# Antibody mutations against a YqcC-like domain-containing protein

Target, a YqcC-like domain-containing protein from Erwiniaceae: MSREQQIQERLLAIESLLKQAGLWQSVAPNSEAFTSTEPFCLDTMTPLQWLQWVFLPRMQALLDAAAPLPVALAIGPYYEVWLEGEIPERAALLHRLNAFDQLFESPN

Starting antibody Fv, with VH and VL each numbered sequentially: VH: QVQLVQSGAEVKKPGASVKVSCKAFGYTFTDHSIHWVRQAPGQGLEWVGWILPKNGLTKYAQKFQGRVTMTRDTSISTAYMELSRLRSDDTAVYYCARLGFDFFILYLDVWGQGTMVTVSS VL: DIQMTQSPSSVSASVGDRVTIACRASQDLSVALNWYQQRPGKAPQLLIYAASTLQSGVPSRFSGSGSGTDFTLTINSLQPEDFATYYCQQQNPLLSTFGGGTKLEIK

Folding the sequences together gives this model.
Amino acid sequence: MSREQQIQERLLAIESLLKQAGLWQSVAPNSEAFTSTEPFCLDTMTPLQWLQWVFLPRMQALLDAAAPLPVALAIGPYYEVWLEGEIPERAALLHRLNAFDQLFESPN
Amino acid sequence: QVQLVQSGAEVKKPGASVKVSCKAFGYTFTDHSIHWVRQAPGQGLEWVGWILPKNGLTKYAQKFQGRVTMTRDTSISTAYMELSRLRSDDTAVYYCARLGFDFFILYLDVWGQGTMVTVSS
Amino acid sequence: DIQMTQSPSSVSASVGDRVTIACRASQDLSVALNWYQQRPGKAPQLLIYAASTLQSGVPSRFSGSGSGTDFTLTINSLQPEDFATYYCQQQNPLLSTFGGGTKLEIK
């Protein structure tokens, strides 16, 4: 299985979990939230908003365009801190985020 | 040249307050958070908190909550850290540092020269 | 809270030696681990970010490795300017944590 296929599968796994858990939002943040210059849009979005409305679409767009992928990622640690004791799906979500990060840990 | 320049050394008595400044040069001040990190003599680095210059949002380490206030003046590209009710164990060098990032990886890429704060009776 | 443990706390070495410094995190960081060098009397400087990426201008004798909870900084063929204190650091959008530091001294 190609790296791009593995990335696509793990993006789908994250999306599927959010939908199954009732965490997938139908209403996007206002357009001004997307103009943030802060990492993770930390001033304008919750971590779950950023995941659904920025991270997943951006990674999908990179795959669709066959564009250069990030050399390294570490999104799981952010959610580990933020989601402390917040939701019953915490462990499942972190598992998927950490699994996604792992595709970016090995030098190639 | 990207640079952070801090105010000069301070000597304070216990119970007083100190306000340290950090002026940014060579980049767009509102595009990067400013972190404050201190180092007591002979000790390691201790994170104090951060400020987002664009809107003034702050986050403080639990240890400093209630005693630290971070502010900024975007018209002069300057961040401030004020620490109140000083104690002798607040004696340290106080650094400001800029948050850099590469995609989703974050780091403190530019540091000020440090400001020595001495608290003694 | 994330805890960062460095070992050793100090090491004595000679010019030309190879030195390895360890950092352990209390939770999985993926590769979000940075290293800083602080020379005596100076501010810290970013050395390595994302566990293994050298900051611009850092000599190739420095290398970083690891992911998850265990990380290593290696200095090959020590030079006089490398005698300093080294700190590992986790940084996420909300919080920052430094290790206790490793002082590298001339033997």

All structures and binding effects described here are computed predictions, not measurements.

## CDR-H3 and CDR-L1

What happens when VH phenylalanine 104 to aspartate is combined with VL alanine 32 to leucine?

Result: Predicted affinity decreases sharply. Phe104 sits among target Phe40, Trp50, Phe55 and Leu73, while Ala32 grazes target Ala74. The mutant cannot be placed reliably. Burying a charge or crowding position 32 could each be responsible.

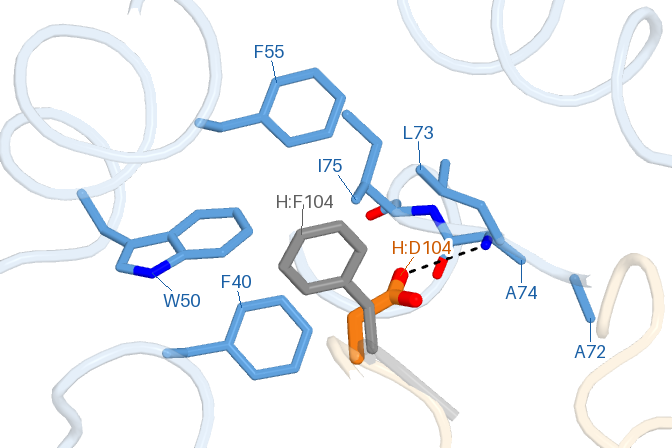
VH phenylalanine 104 (gray) to aspartate (orange), with target residues including Phe40, Trp50 and Phe55 in blue. In every panel, a dashed line is a polar contact in that particular model; only those that persist from model to model count as bonds in the text.

How does VH isoleucine 105 to valine compare with the parent, still the starting design?

Result: Predicted affinity is about the same. Both side chains contact target Ala72 and Leu73, so the extra carbon seems dispensable. The mutation is not kept.

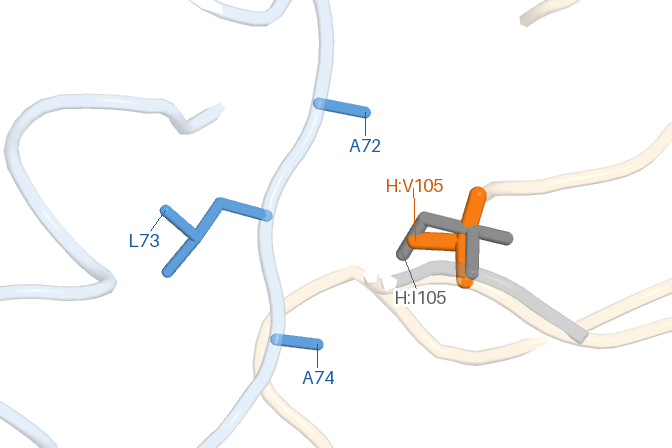
VH isoleucine 105 to valine, beside target Ala72 and Leu73.

What does VL serine 30 to tyrosine do?

Result: It greatly decreases predicted affinity. Ser30 hydrogen-bonds to the target's Glu105 and Leu73 backbone, and lies against its Ala74, Pro77 and Asp101. Tyrosine yields no dependable complex, perhaps because its rigid ring does not fit.

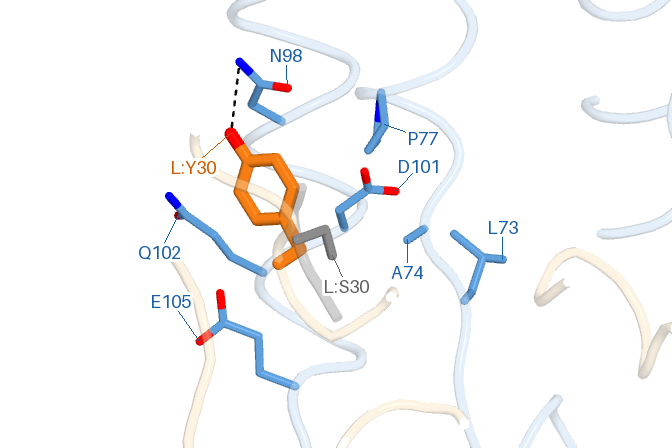
VL serine 30 to tyrosine, near target Ala74, Asp101 and Glu105.

And VL leucine 29 to methionine?

Result: Predicted affinity holds steady, and the parent stays. Methionine rests against target Pro77, which leucine only brushes, but VL Ser30 loses its hydrogen bond to the target backbone. The effects may cancel, or both may be small.

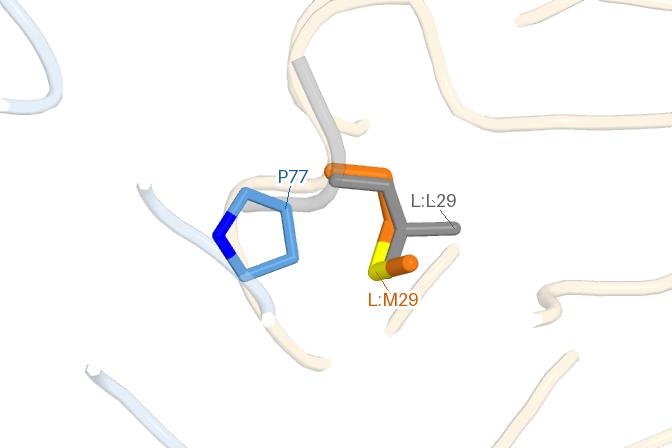
VL leucine 29 to methionine, beside target Pro77.

How does VL serine 30 to leucine fare?

Result: Predicted affinity hardly moves, so serine remains. Leucine keeps the packing with target Ala74, Pro77 and Asp101 but loses serine's hydrogen bonds. New bonds from the VH Phe104 and VL Gln91 backbones to target Tyr78 may compensate.

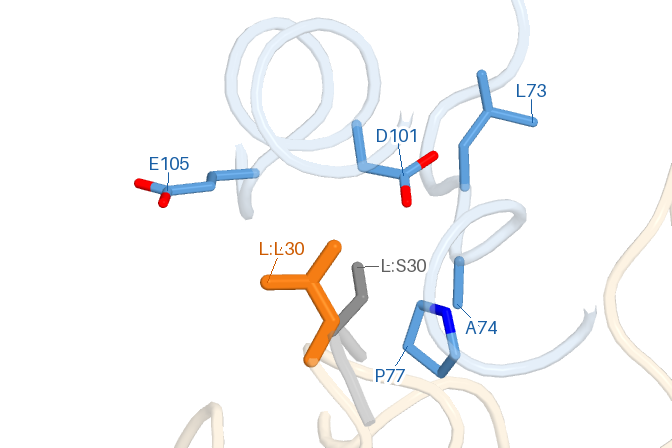
VL serine 30 to leucine, near target Ala74, Pro77 and Asp101.

What follows from VH phenylalanine 104 to tyrosine?

Result: Predicted affinity increases, and this design becomes the parent. The ring still contacts target Phe40, Trp50, Phe55 and Leu73, and the new hydroxyl hydrogen-bonds to target Arg58. VH Leu106 also reaches target Phe40. Adding a polar contact without sacrificing packing plausibly explains the gain.

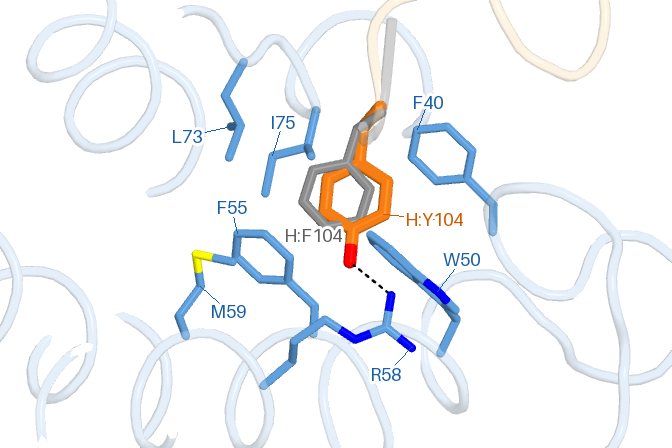
VH phenylalanine 104 to tyrosine, among target Phe40, Trp50, Phe55 and Arg58.

What is the effect of VL alanine 32 to tyrosine?

Result: A large decrease in predicted affinity follows. Alanine only skims target Ala74, and with tyrosine no credible binding mode emerges. Together with the earlier leucine design, this suggests that light contact need not mean spare room.

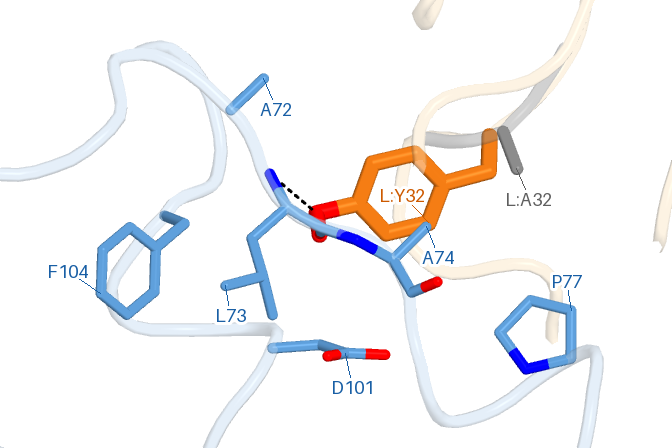
VL alanine 32 to tyrosine, near target Leu73, Ala74 and Pro77.

What if VH phenylalanine 101 to tyrosine accompanies VH tyrosine 104 to valine?

Result: Predicted affinity is essentially unchanged, and neither mutation is kept. Tyr101 stays on target Pro39 and adds a hydrogen bond to the target's Thr37 backbone. Val104 gives up target Phe55 and Arg58 but gains Ile75, while VH Phe103 picks up target Trp50, Phe55 and Leu73. The neighbouring ring may make up for the smaller side chain.

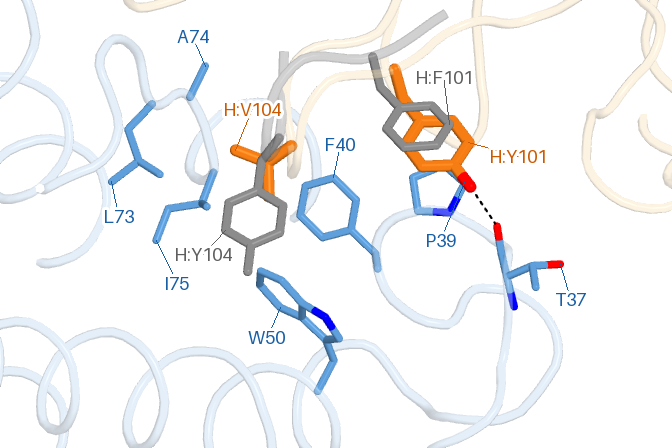
VH tyrosine 104 to valine and phenylalanine 101 to tyrosine, with target Thr37, Pro39 and Trp50.

What about VH phenylalanine 101 to asparagine with VH leucine 106 to threonine?

Result: Predicted affinity decreases. Both positions still touch target Pro39, but 106 loses target Phe40. Smaller polar residues probably cover this hydrophobic patch less well, though the two effects cannot be separated.

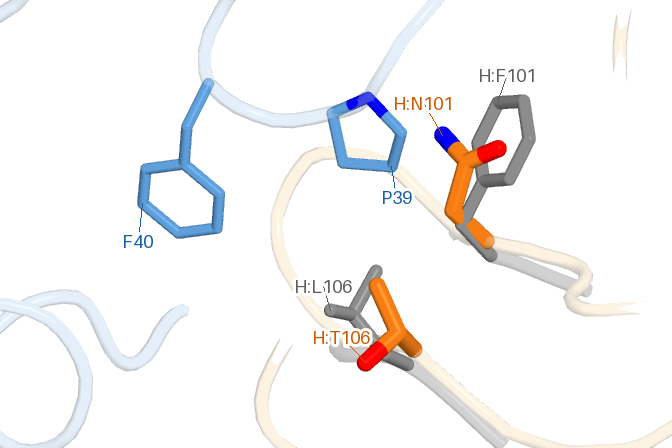
VH leucine 106 to threonine and phenylalanine 101 to asparagine, beside target Pro39 and Phe40.

How does the parent respond to VL serine 30 to glycine?

Result: Predicted affinity stays level, and serine is retained. Its packing with target Ala74 and Asp101 gives way to a faint contact with Glu105, suggesting that this packing contributes little.

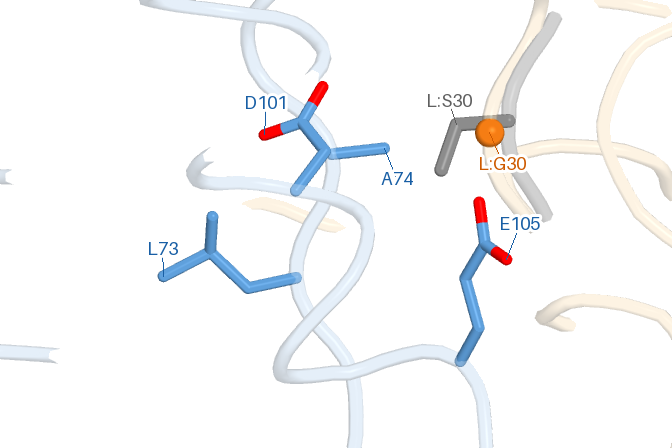
VL serine 30 to glycine, near target Ala74, Asp101 and Glu105.

What does VH tyrosine 104 to asparagine do?

Result: It leaves predicted affinity about the same, so tyrosine stays. Asn104 contacts target Phe40, Trp50 and Ile75 without bonding to Arg58. As in the valine design, VH Phe103 gains target Phe55 and Leu73, which may explain why the ring and its hydrogen bond are replaceable.

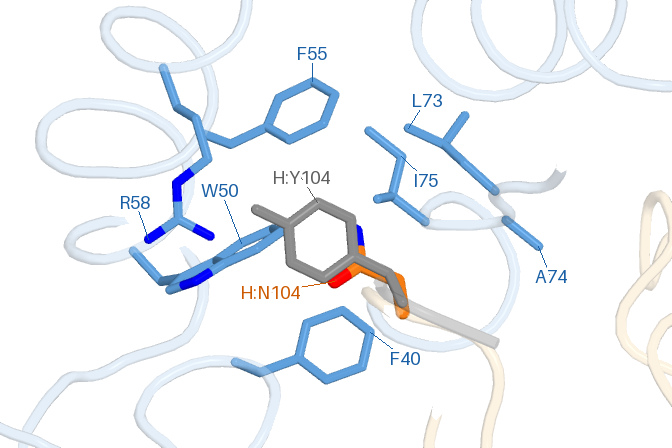
VH tyrosine 104 to asparagine, among target Phe40, Trp50, Arg58 and Ile75.

## CDR-H2 and CDR-L3

What comes of VH lysine 54 to tyrosine?

Result: Predicted affinity decreases. In the parent, Lys54 hydrogen-bonds to target Thr37, whereas tyrosine merely grazes target Asp43. A flexible, positive side chain probably suits this polar, acidic loop better.

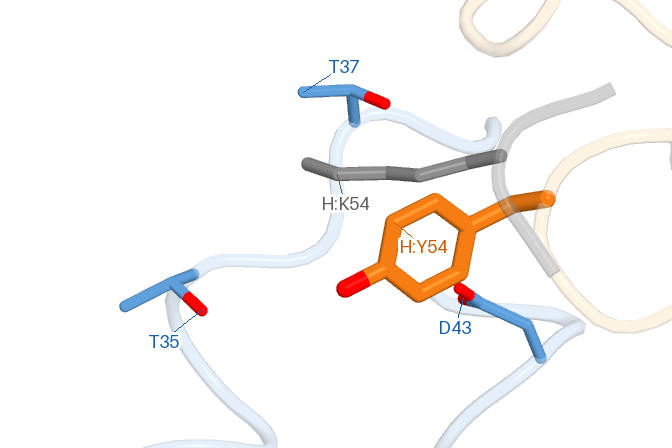
VH lysine 54 to tyrosine, near target Thr35, Thr37 and Asp43.

How do VL asparagine 92 to phenylalanine and VL leucine 95 to valine fare together?

Result: The pair increases predicted affinity and is carried forward. Phe92 settles against target Pro77, Tyr78 and Val81, which asparagine scarcely reaches, while Val95 loses leucine's contact with Val81. Elsewhere, VH Thr30, Lys54 and Asn55 gain hydrogen bonds to target Thr37, Thr35 and Asp43, respectively. The new aromatic packing is a plausible cause, but neither mutation is tested alone.

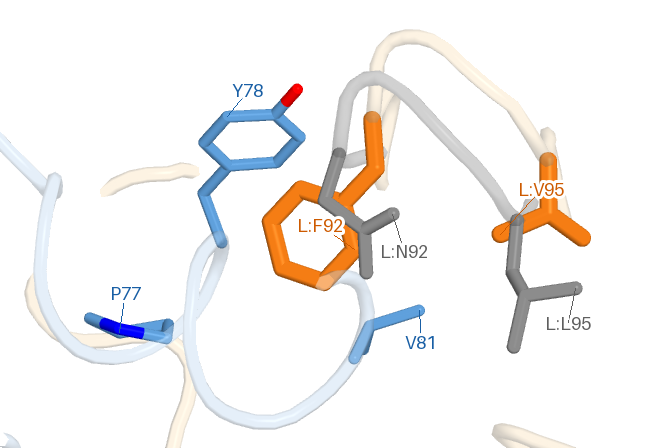
VL asparagine 92 to phenylalanine and leucine 95 to valine, beside target Pro77, Tyr78 and Val81.

## The VL loops and CDR-H3

What if VL serine 30 to arginine is paired with VL proline 93 to leucine?

Result: Predicted affinity decreases steeply. In the parent, Ser30 contacts target Ala74 and Pro77, and Pro93 contacts target Phe40, Leu42 and Tyr78. The mutant's placement is uncertain. Arginine may crowd the interface, or losing proline may reshape CDR-L3.

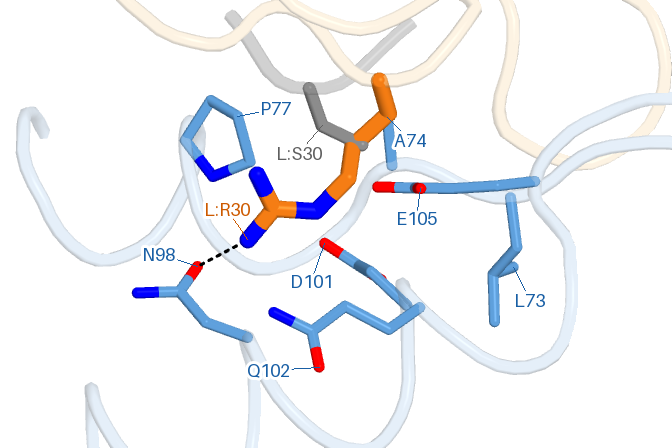
VL serine 30 to arginine, near target Ala74, Pro77 and Asp101.

What does VL serine 30 to glycine do in the parent carrying VL Phe92 and Val95?

Result: This time predicted affinity increases, and glycine is kept. Packing with target Ala74 and Pro77 dwindles to a light touch on Pro77, so contacts do not explain the gain. Glycine may help the loop adjust to the altered CDR-L3.

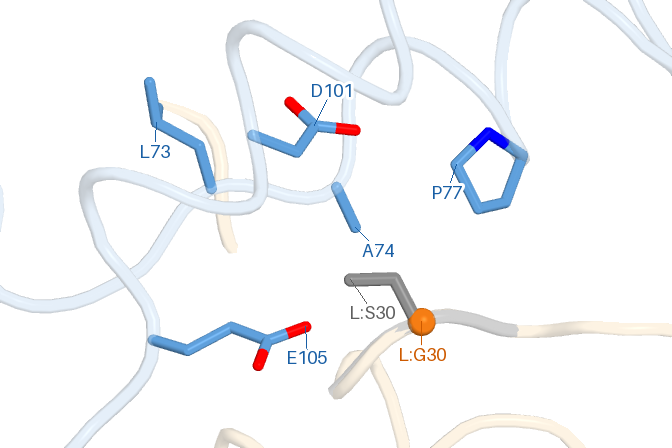
VL serine 30 to glycine, near target Ala74 and Pro77.

What is the effect of VH phenylalanine 103 to asparagine?

Result: Predicted affinity decreases greatly. Phe103 spans target Arg58, Leu62 and Pro70, but asparagine reaches only Pro70. VH Lys54 and Asn55 also lose their bonds to target Thr35 and Asp43. The ring appears to be an anchor that a short polar residue cannot replace.

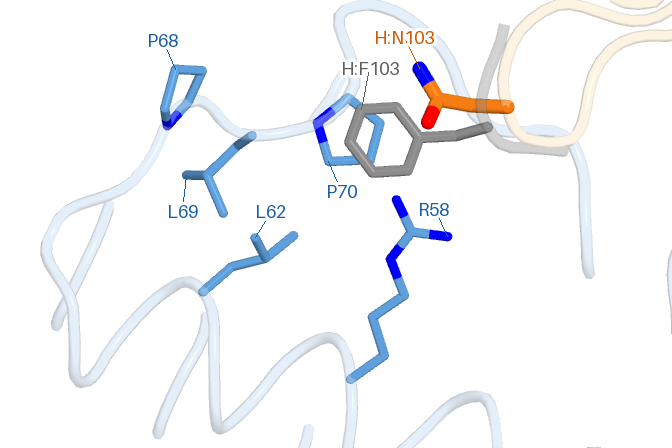
VH phenylalanine 103 to asparagine, beside target Arg58, Leu62 and Pro70.

## The whole interface

The best design carries VH phenylalanine 104 to tyrosine, plus VL serine 30 to glycine, asparagine 92 to phenylalanine and leucine 95 to valine. Its predicted affinity is far above the start's, and its interface is modelled with confidence.

Its sequence: VH: QVQLVQSGAEVKKPGASVKVSCKAFGYTFTDHSIHWVRQAPGQGLEWVGWILPKNGLTKYAQKFQGRVTMTRDTSISTAYMELSRLRSDDTAVYYCARLGFDFYILYLDVWGQGTMVTVSS VL: DIQMTQSPSSVSASVGDRVTIACRASQDLGVALNWYQQRPGKAPQLLIYAASTLQSGVPSRFSGSGSGTDFTLTINSLQPEDFATYYCQQQFPLVSTFGGGTKLEIK

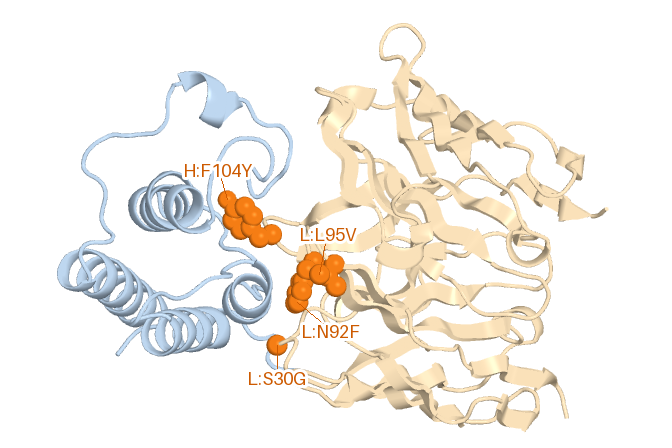
The final complex, with the target pale blue, the binder pale orange and side chains that differ from the start as orange spheres.

The predictions favor a largely hydrophobic CDR-H3. VH 103 prefers a ring against target Arg58, Leu62 and Pro70, with nonpolar packing from VH 101 and 106 over target Pro39 and Phe40. At VH 104, tyrosine outperforms phenylalanine, though smaller neutral residues can serve alongside VH Phe103. Around this core, the models favor hydrogen-bonding residues at VH 54 and 55, VL Phe92 paired with Val95, and, in that setting, glycine at VL 30.

They disfavor tyrosine at VL 30, VL 32 or VH 54, and asparagine at VH 103. Aspartate at VH 104, small polar residues at VH 101 and 106, arginine at VL 30 and leucine at VL 32 or 93 are also suspect, although each appears only in a double mutant.